# Fitting a Minibinder to a DUF3060 Protein

The surface this binder covers is built mostly from beta strands, with loops at its margins. It is rich in glutamine and asparagine, whose amides can both give and accept hydrogen bonds, and it also carries lysines, acidic side chains and an exposed phenylalanine. It belongs to a bacterial DUF3060 domain-containing protein.

Target sequence: MRTRTTSLIAAAALAASTLLMAPATTAQADERSCRSSLGAITVDNLRVPSGATCTLNGTRVKGTVVVAGGATLRATAVNVVGNVQAEGHRHVQLDRSTVGGSVQLKQGGTATLRSNRVTGDIQLFTNRGTETVSSNRVNGNLQCKENSPAPTGGSNVVQGNKEDQCKRL

Starting minibinder, 73 residues: DLLEDLRRYVERVFRRYGRPLDPREARRAFERFLRRHGLDDDDDDDDDRRRRRRIAWDLLWEFNRMVDRRNRQ

Backbone model:
Amino acid sequence: MRTRTTSLIAAAALAASTLLMAPATTAQADERSCRSSLGAITVDNLRVPSGATCTLNGTRVKGTVVVAGGATLRATAVNVVGNVQAEGHRHVQLDRSTVGGSVQLKQGGTATLRSNRVTGDIQLFTNRGTETVSSNRVNGNLQCKENSPAPTGGSNVVQGNKEDQCKRL
Amino acid sequence: DLLEDLRRYVERVFRRYGRPLDPREARRAFERFLRRHGLDDDDDDDDDRRRRRRIAWDLLWEFNRMVDRRNRQ
């Protein structure tokens, strides 16, 4: 009994101090790096580092997913509250997923976006690989500009506008 | 310069809300910024419209990063 009280007292005194008005020591900008696979866990933000491949199955991201240059994301049945952003990426696959913000892929390689619900926009700009955009529900716009080859797919339900290269998808 | 205007604008938006923005609120705020700067989309067959859309796209990318950072605070 005496040994328990000694331990607890020491721990509590430090935590109450005080000057920790700066919760900057809290991981407030937490960004989980993923170079392999994540299951149905919850993370704050996610980064697929340069050249890495990250596979997500059922993962919840409370913030944003960033796909770095040369990186690959393969996401199925994920929930992203924020955005999915990729620049210079090798490949982005997003299937049966929900994105509360926008999906933005620019100056990258290939992509497959199938059966997603996106509250913001889907934007594909200046990508240089095959892109397939099929059966998505988009509350904003579907915008596809200066991609080569032009994106393919179809059966997208877009509340805003289907624009440019994606007018008929 | 335009990016600095965007940064100042995002700060004003968060001061007004006093809380994190959901994606719809963020989208509406961004569309308002575009209208104030004459960058919104009125015609999709114009070469000048193409350049303005590219600018708006780059701004949205930065805007989303700024909002995401502030929402985490």

The binder's third helix makes most of the initial contacts, with help from its second. Every structure here is modelled, and every effect on binding comes from a computed score rather than a measurement.

## Trp61Phe

What happens when a tryptophan in helix 3 becomes a smaller aromatic? Trp61Phe is predicted to boost binding greatly. Tryptophan lies against target Gln85 and Gln104, whereas phenylalanine lies against Gln104 and Lys106, keeping the backbone hydrogen bond with Gln85. Binder Arg72 also gains a salt bridge to target Glu31. The smaller ring may let the helix settle more comfortably, and this design becomes the running best.

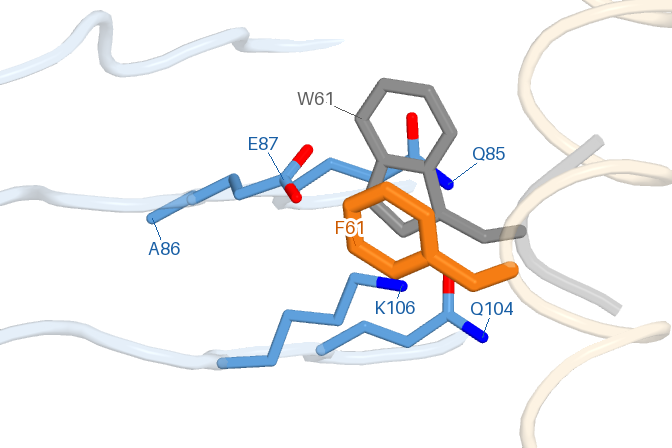
Trp61Phe near target Gln85, Gln104 and Lys106, with the old side chain gray, the new one orange and target residues blue. Only one of the repeated predictions is pictured each time, with dashes for its possible hydrogen bonds; the text goes by what most predictions agree on, which may be fewer bonds.

## Leu60Ile

Does it matter which isomer sits next door? Leu60Ile is far inferior by the score. Leucine only grazes target Gln104, Asp121 and Gln123, yet with isoleucine the binder cannot be placed reliably. Those light contacts do not explain the loss, although isoleucine's branching near the backbone generally suits helices less well. Leucine stays.

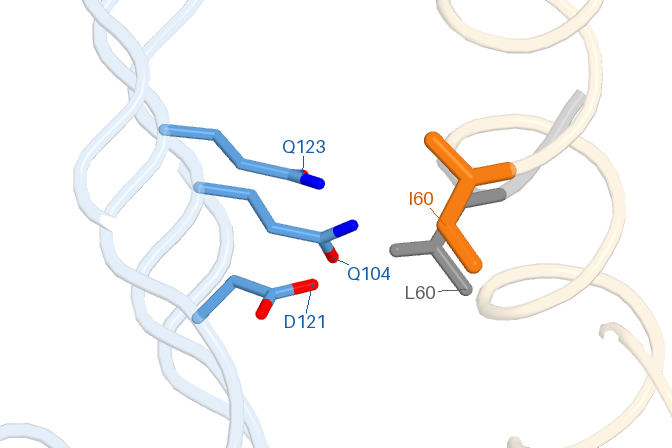
Leu60Ile beside target Gln104, Asp121 and Gln123.

## Phe61Tyr

What if the new phenylalanine gains a hydroxyl? Phe61Tyr is predicted to diminish binding sharply. Phenylalanine's packing against target Gln104 and Lys106 gives way to a complex too uncertain to interpret. Perhaps the site tolerates tryptophan's breadth but not a polar group at the ring's tip. Phe61 is kept.

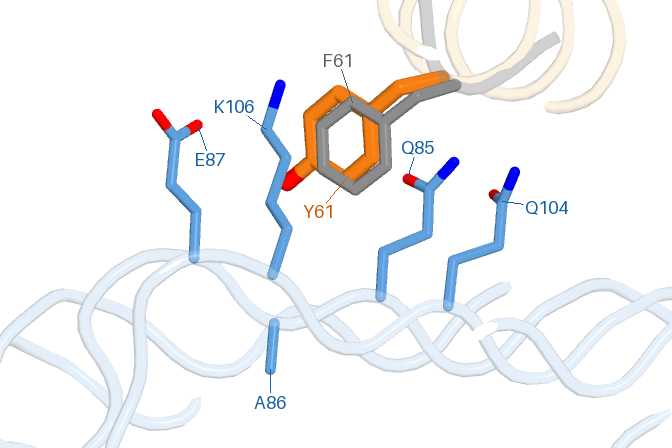
Phe61Tyr among target Gln85, Glu87, Gln104 and Lys106.

## Arg27Glu

How does a charge reversal in helix 2 fare? Arg27Glu is much inferior by the score. Arginine forms a salt bridge with target Asp121, and the glutamate design has no dependable placement. Setting one acid near another plausibly turns attraction into repulsion, and the change is dropped.

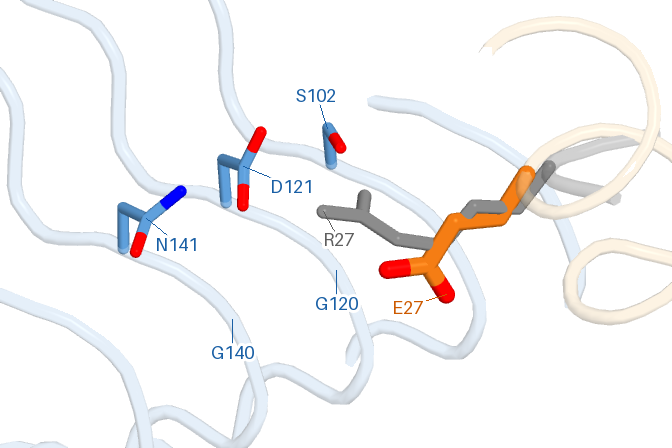
Arg27Glu near target Ser102, Asp121 and Asn141.

## Asn64His

Can a polar ring stand in for an amide in helix 3? Asn64His is predicted to diminish binding greatly. Asparagine rests on target Asn83 and hydrogen-bonds to Gln104, while histidine yields no trustworthy arrangement. Its ring may be too bulky for this cluster of amides. Asn64 remains.

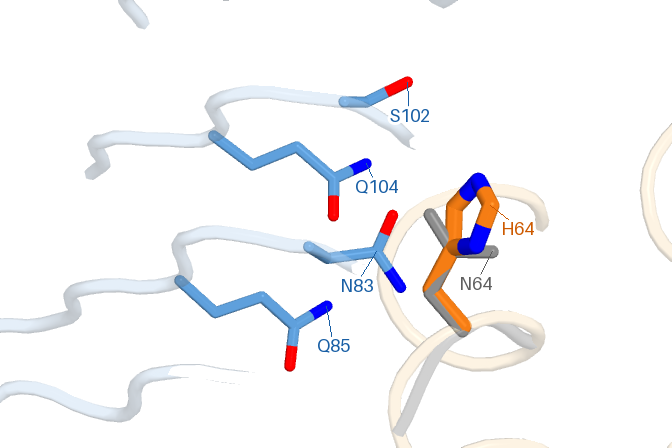
Asn64His near target Asn83 and Gln104, with the variant laid onto the earlier design's pose.

## Asp68Ala

And if an aspartate one turn along becomes helix-friendly alanine? By the score, Asp68Ala is far inferior. Aspartate hydrogen-bonds to target Thr64 and Asn83, but alanine merely brushes Thr64. Salt bridges appear from binder Arg53 to target Asp164 and binder Asp58 to target Lys106, though Arg53 also nears the target's positive Lys145. The lost hydrogen bonds seem to outweigh any compensation, so Asp68 stays.

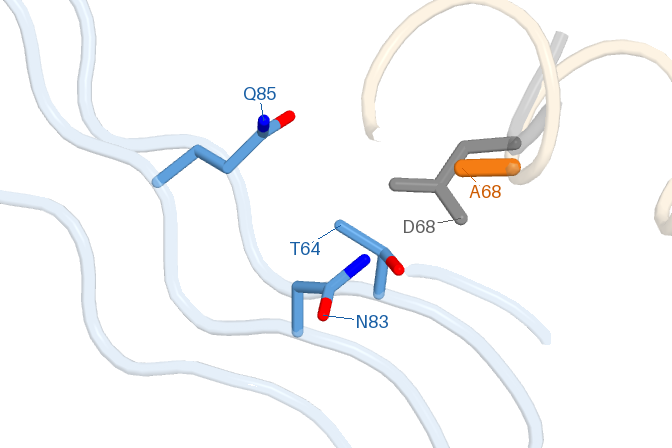
Asp68Ala beside target Thr64, Asn83 and Gln85.

## Arg27Leu

Would an uncharged side chain serve at position 27? Arg27Leu is predicted to diminish binding severely. Leucine cannot make arginine's salt bridge to target Asp121, and no convincing complex emerges. Since both leucine and glutamate fare badly, losing the attraction probably matters even without added repulsion. Arginine is retained.

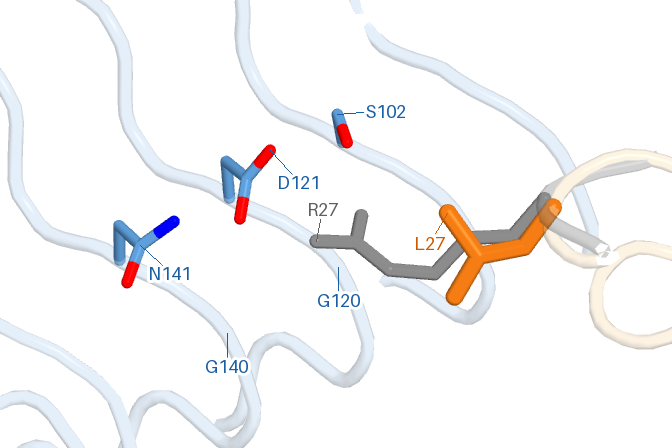
Arg27Leu near target Asp121 and Asn141, with the variant laid onto the earlier design's pose.

## Leu60Ser

What does a small polar residue do at position 60? Leu60Ser is superior by the score. Where leucine hardly reaches the target, serine hydrogen-bonds to its Gln104 and Gln123, and binder Phe61 gains contact with target Ala86. A hydroxyl appears to suit these amides better than the hydrocarbon of leucine or isoleucine. Ser60 joins Phe61 in the running best.

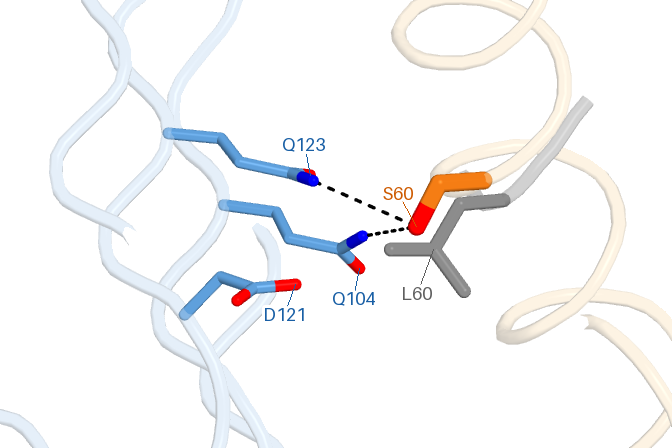
Leu60Ser with target Gln104, Asp121 and Gln123.

## Asn64Ser

How does serine do at position 64? Asn64Ser is greatly inferior by the score. Asparagine engages target Asn83 and Gln104, whereas serine bonds to target Asp121 and Gln123 with the binder lying differently. Taken with histidine, this suggests that asparagine's particular length and amide help hold the helix in register. The change is discarded.

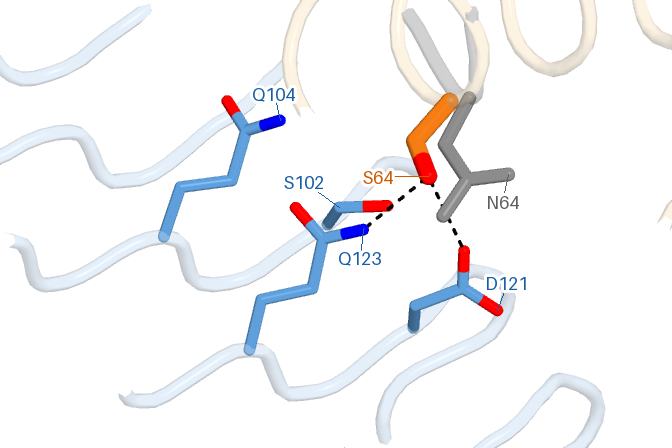
Asn64Ser near target Gln104, Asp121 and Gln123, with the old binder laid onto the new pose.

## Arg54His

What follows when an arginine earlier in helix 3 becomes histidine? Arg54His is predicted to boost binding. Arginine only skims target Lys145, while histidine nestles against it and hydrogen-bonds to target Asp164. A mostly neutral ring is probably an easier neighbor for lysine. Binder Ser60 loses its bond to target Gln104, and binder Phe61 its contact with target Ala86, but this design becomes the running best.

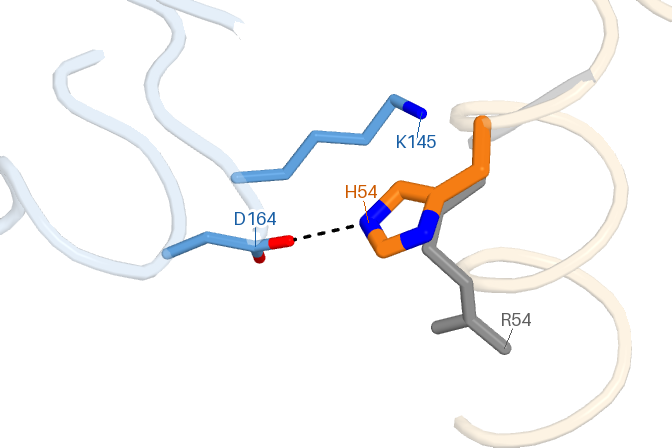
Arg54His beside target Lys145 and Asp164.

## Arg65Ala

What comes of trimming another helix 3 arginine to a methyl group? Arg65Ala is about level by the score. A salt bridge to target Glu87 gives way to a faint touch on target Gln85, and binder Phe61 regains target Ala86. Either that bridge contributes little or the new packing offsets it. The running best keeps Arg65.

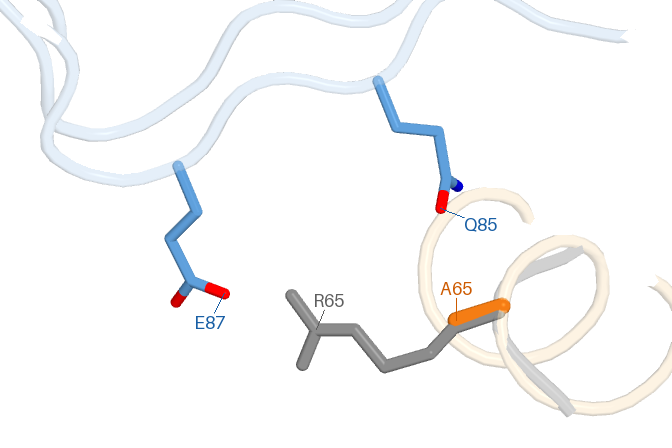
Arg65Ala near target Gln85 and Glu87.

## Arg72Leu

Could leucine take over at the end of helix 3? Arg72Leu is predicted to diminish binding greatly. Arginine pairs with target Glu31, leans on Asn45 and shares a backbone-to-backbone hydrogen bond with Ala29. Leucine simply rests against Ala29, and binder Ser60 switches its bond from target Gln123 to Gln104. Arginine's reach and charge likely anchor this end, and it stays.

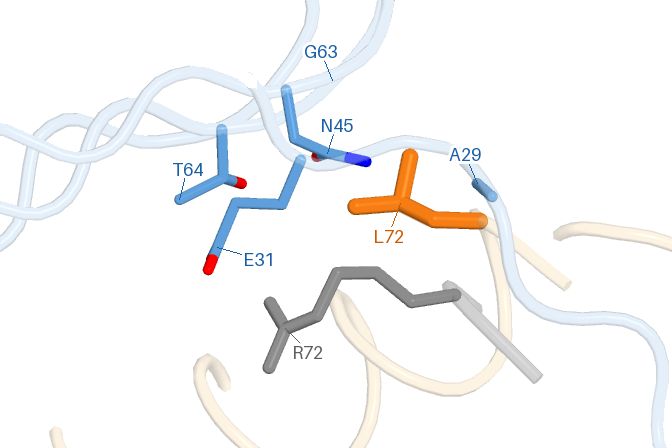
Arg72Leu among target Ala29, Glu31 and Asn45.

## Trp57Phe

How does the other helix 3 tryptophan respond to shrinking? Trp57Phe is inferior by the score. Tryptophan spans target Phe125, Gln143, Lys145, Glu163 and Asp164, while phenylalanine covers just Gln123 and Phe125. Among other shifts, binder His54 trades target Asp164 for Glu146, and binder Asp58 loses its salt bridge to target Lys145. This broad patch seems to need the larger ring, so Trp57 remains.

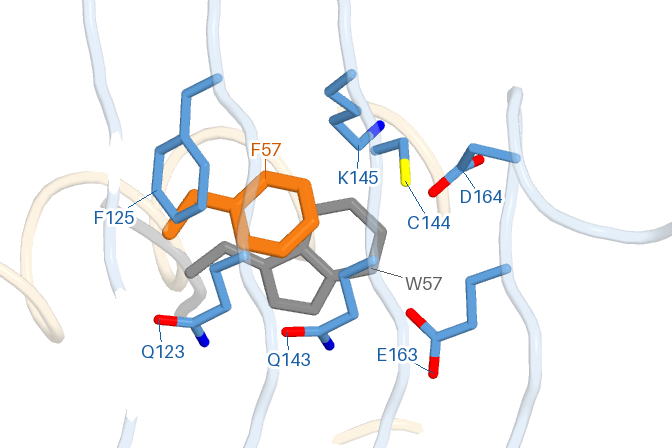
Trp57Phe near target Gln123, Phe125, Gln143 and Lys145.

## His54Glu

What about a negative charge at position 54? His54Glu is predicted to diminish binding. Glutamate still touches target Lys145, but it lacks histidine's bond to Asp164 and sits near the acidic Glu146. Binder Arg53 loses its salt bridge to target Glu163, and binder Trp57 loses contact with Glu163 and Asp164. With both charges present on the target here, histidine may fit better than either arginine or glutamate. It is kept.

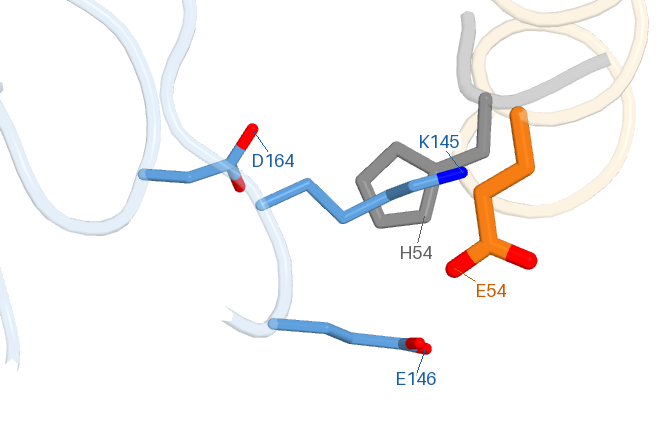
His54Glu beside target Lys145, Glu146 and Asp164.

## Arg50Lys

Does exchanging one positive residue for another early in helix 3 make a difference? Arg50Lys leaves predicted binding essentially unchanged. Both side chains make only glancing contact with target Asp164, which suggests a peripheral position. The change is not carried forward.

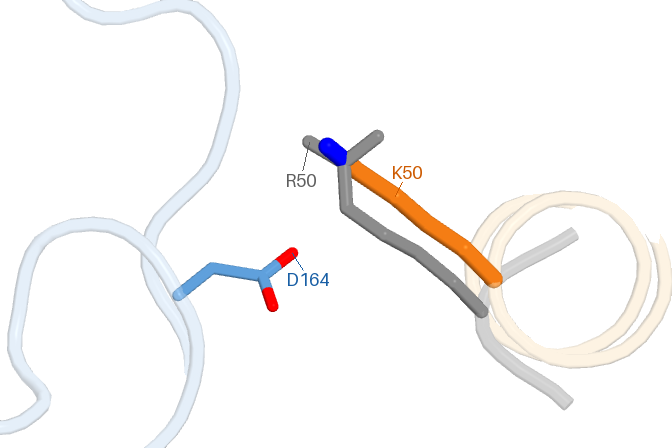
Arg50Lys near target Asp164.

## Trp61Phe, Leu60Ser and Arg54His together

The best design overall carries these three changes. It is far superior to the start by the score, and its interface is predicted with confidence.

Final sequence: DLLEDLRRYVERVFRRYGRPLDPREARRAFERFLRRHGLDDDDDDDDDRRRRRHIAWDLSFEFNRMVDRRNRQ

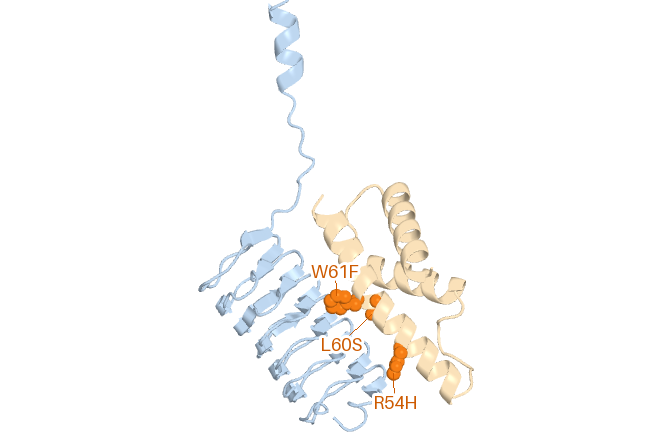
The final complex, with the target pale blue, the binder pale orange and the side chains changed from the start as orange spheres.

So what does this target want from a binder? The predictions favor a helix with aromatics matched to their sites: a broad tryptophan at 57 over target Phe125 and Lys145, and a plain phenylalanine at 61 against target Gln104 and Lys106. Around them, they favor hydrogen-bonding side chains, with histidine at 54 for target Asp164, serine at 60 for Gln123, asparagine at 64 for Gln104 and aspartate at 68 for Thr64 and Asn83. Binder arginines at 27 and 72 supply the favored partners for target Asp121 and Glu31, while positions 50 and 65 tolerate the changes tried.

The predictions disfavor hydrocarbon replacements at binder positions 27, 68 and 72, and acids at 27 or 54, where the target has acids of its own. They also warn against resizing residues 57 and 64, and against seemingly mild choices such as isoleucine at 60 or tyrosine at 61.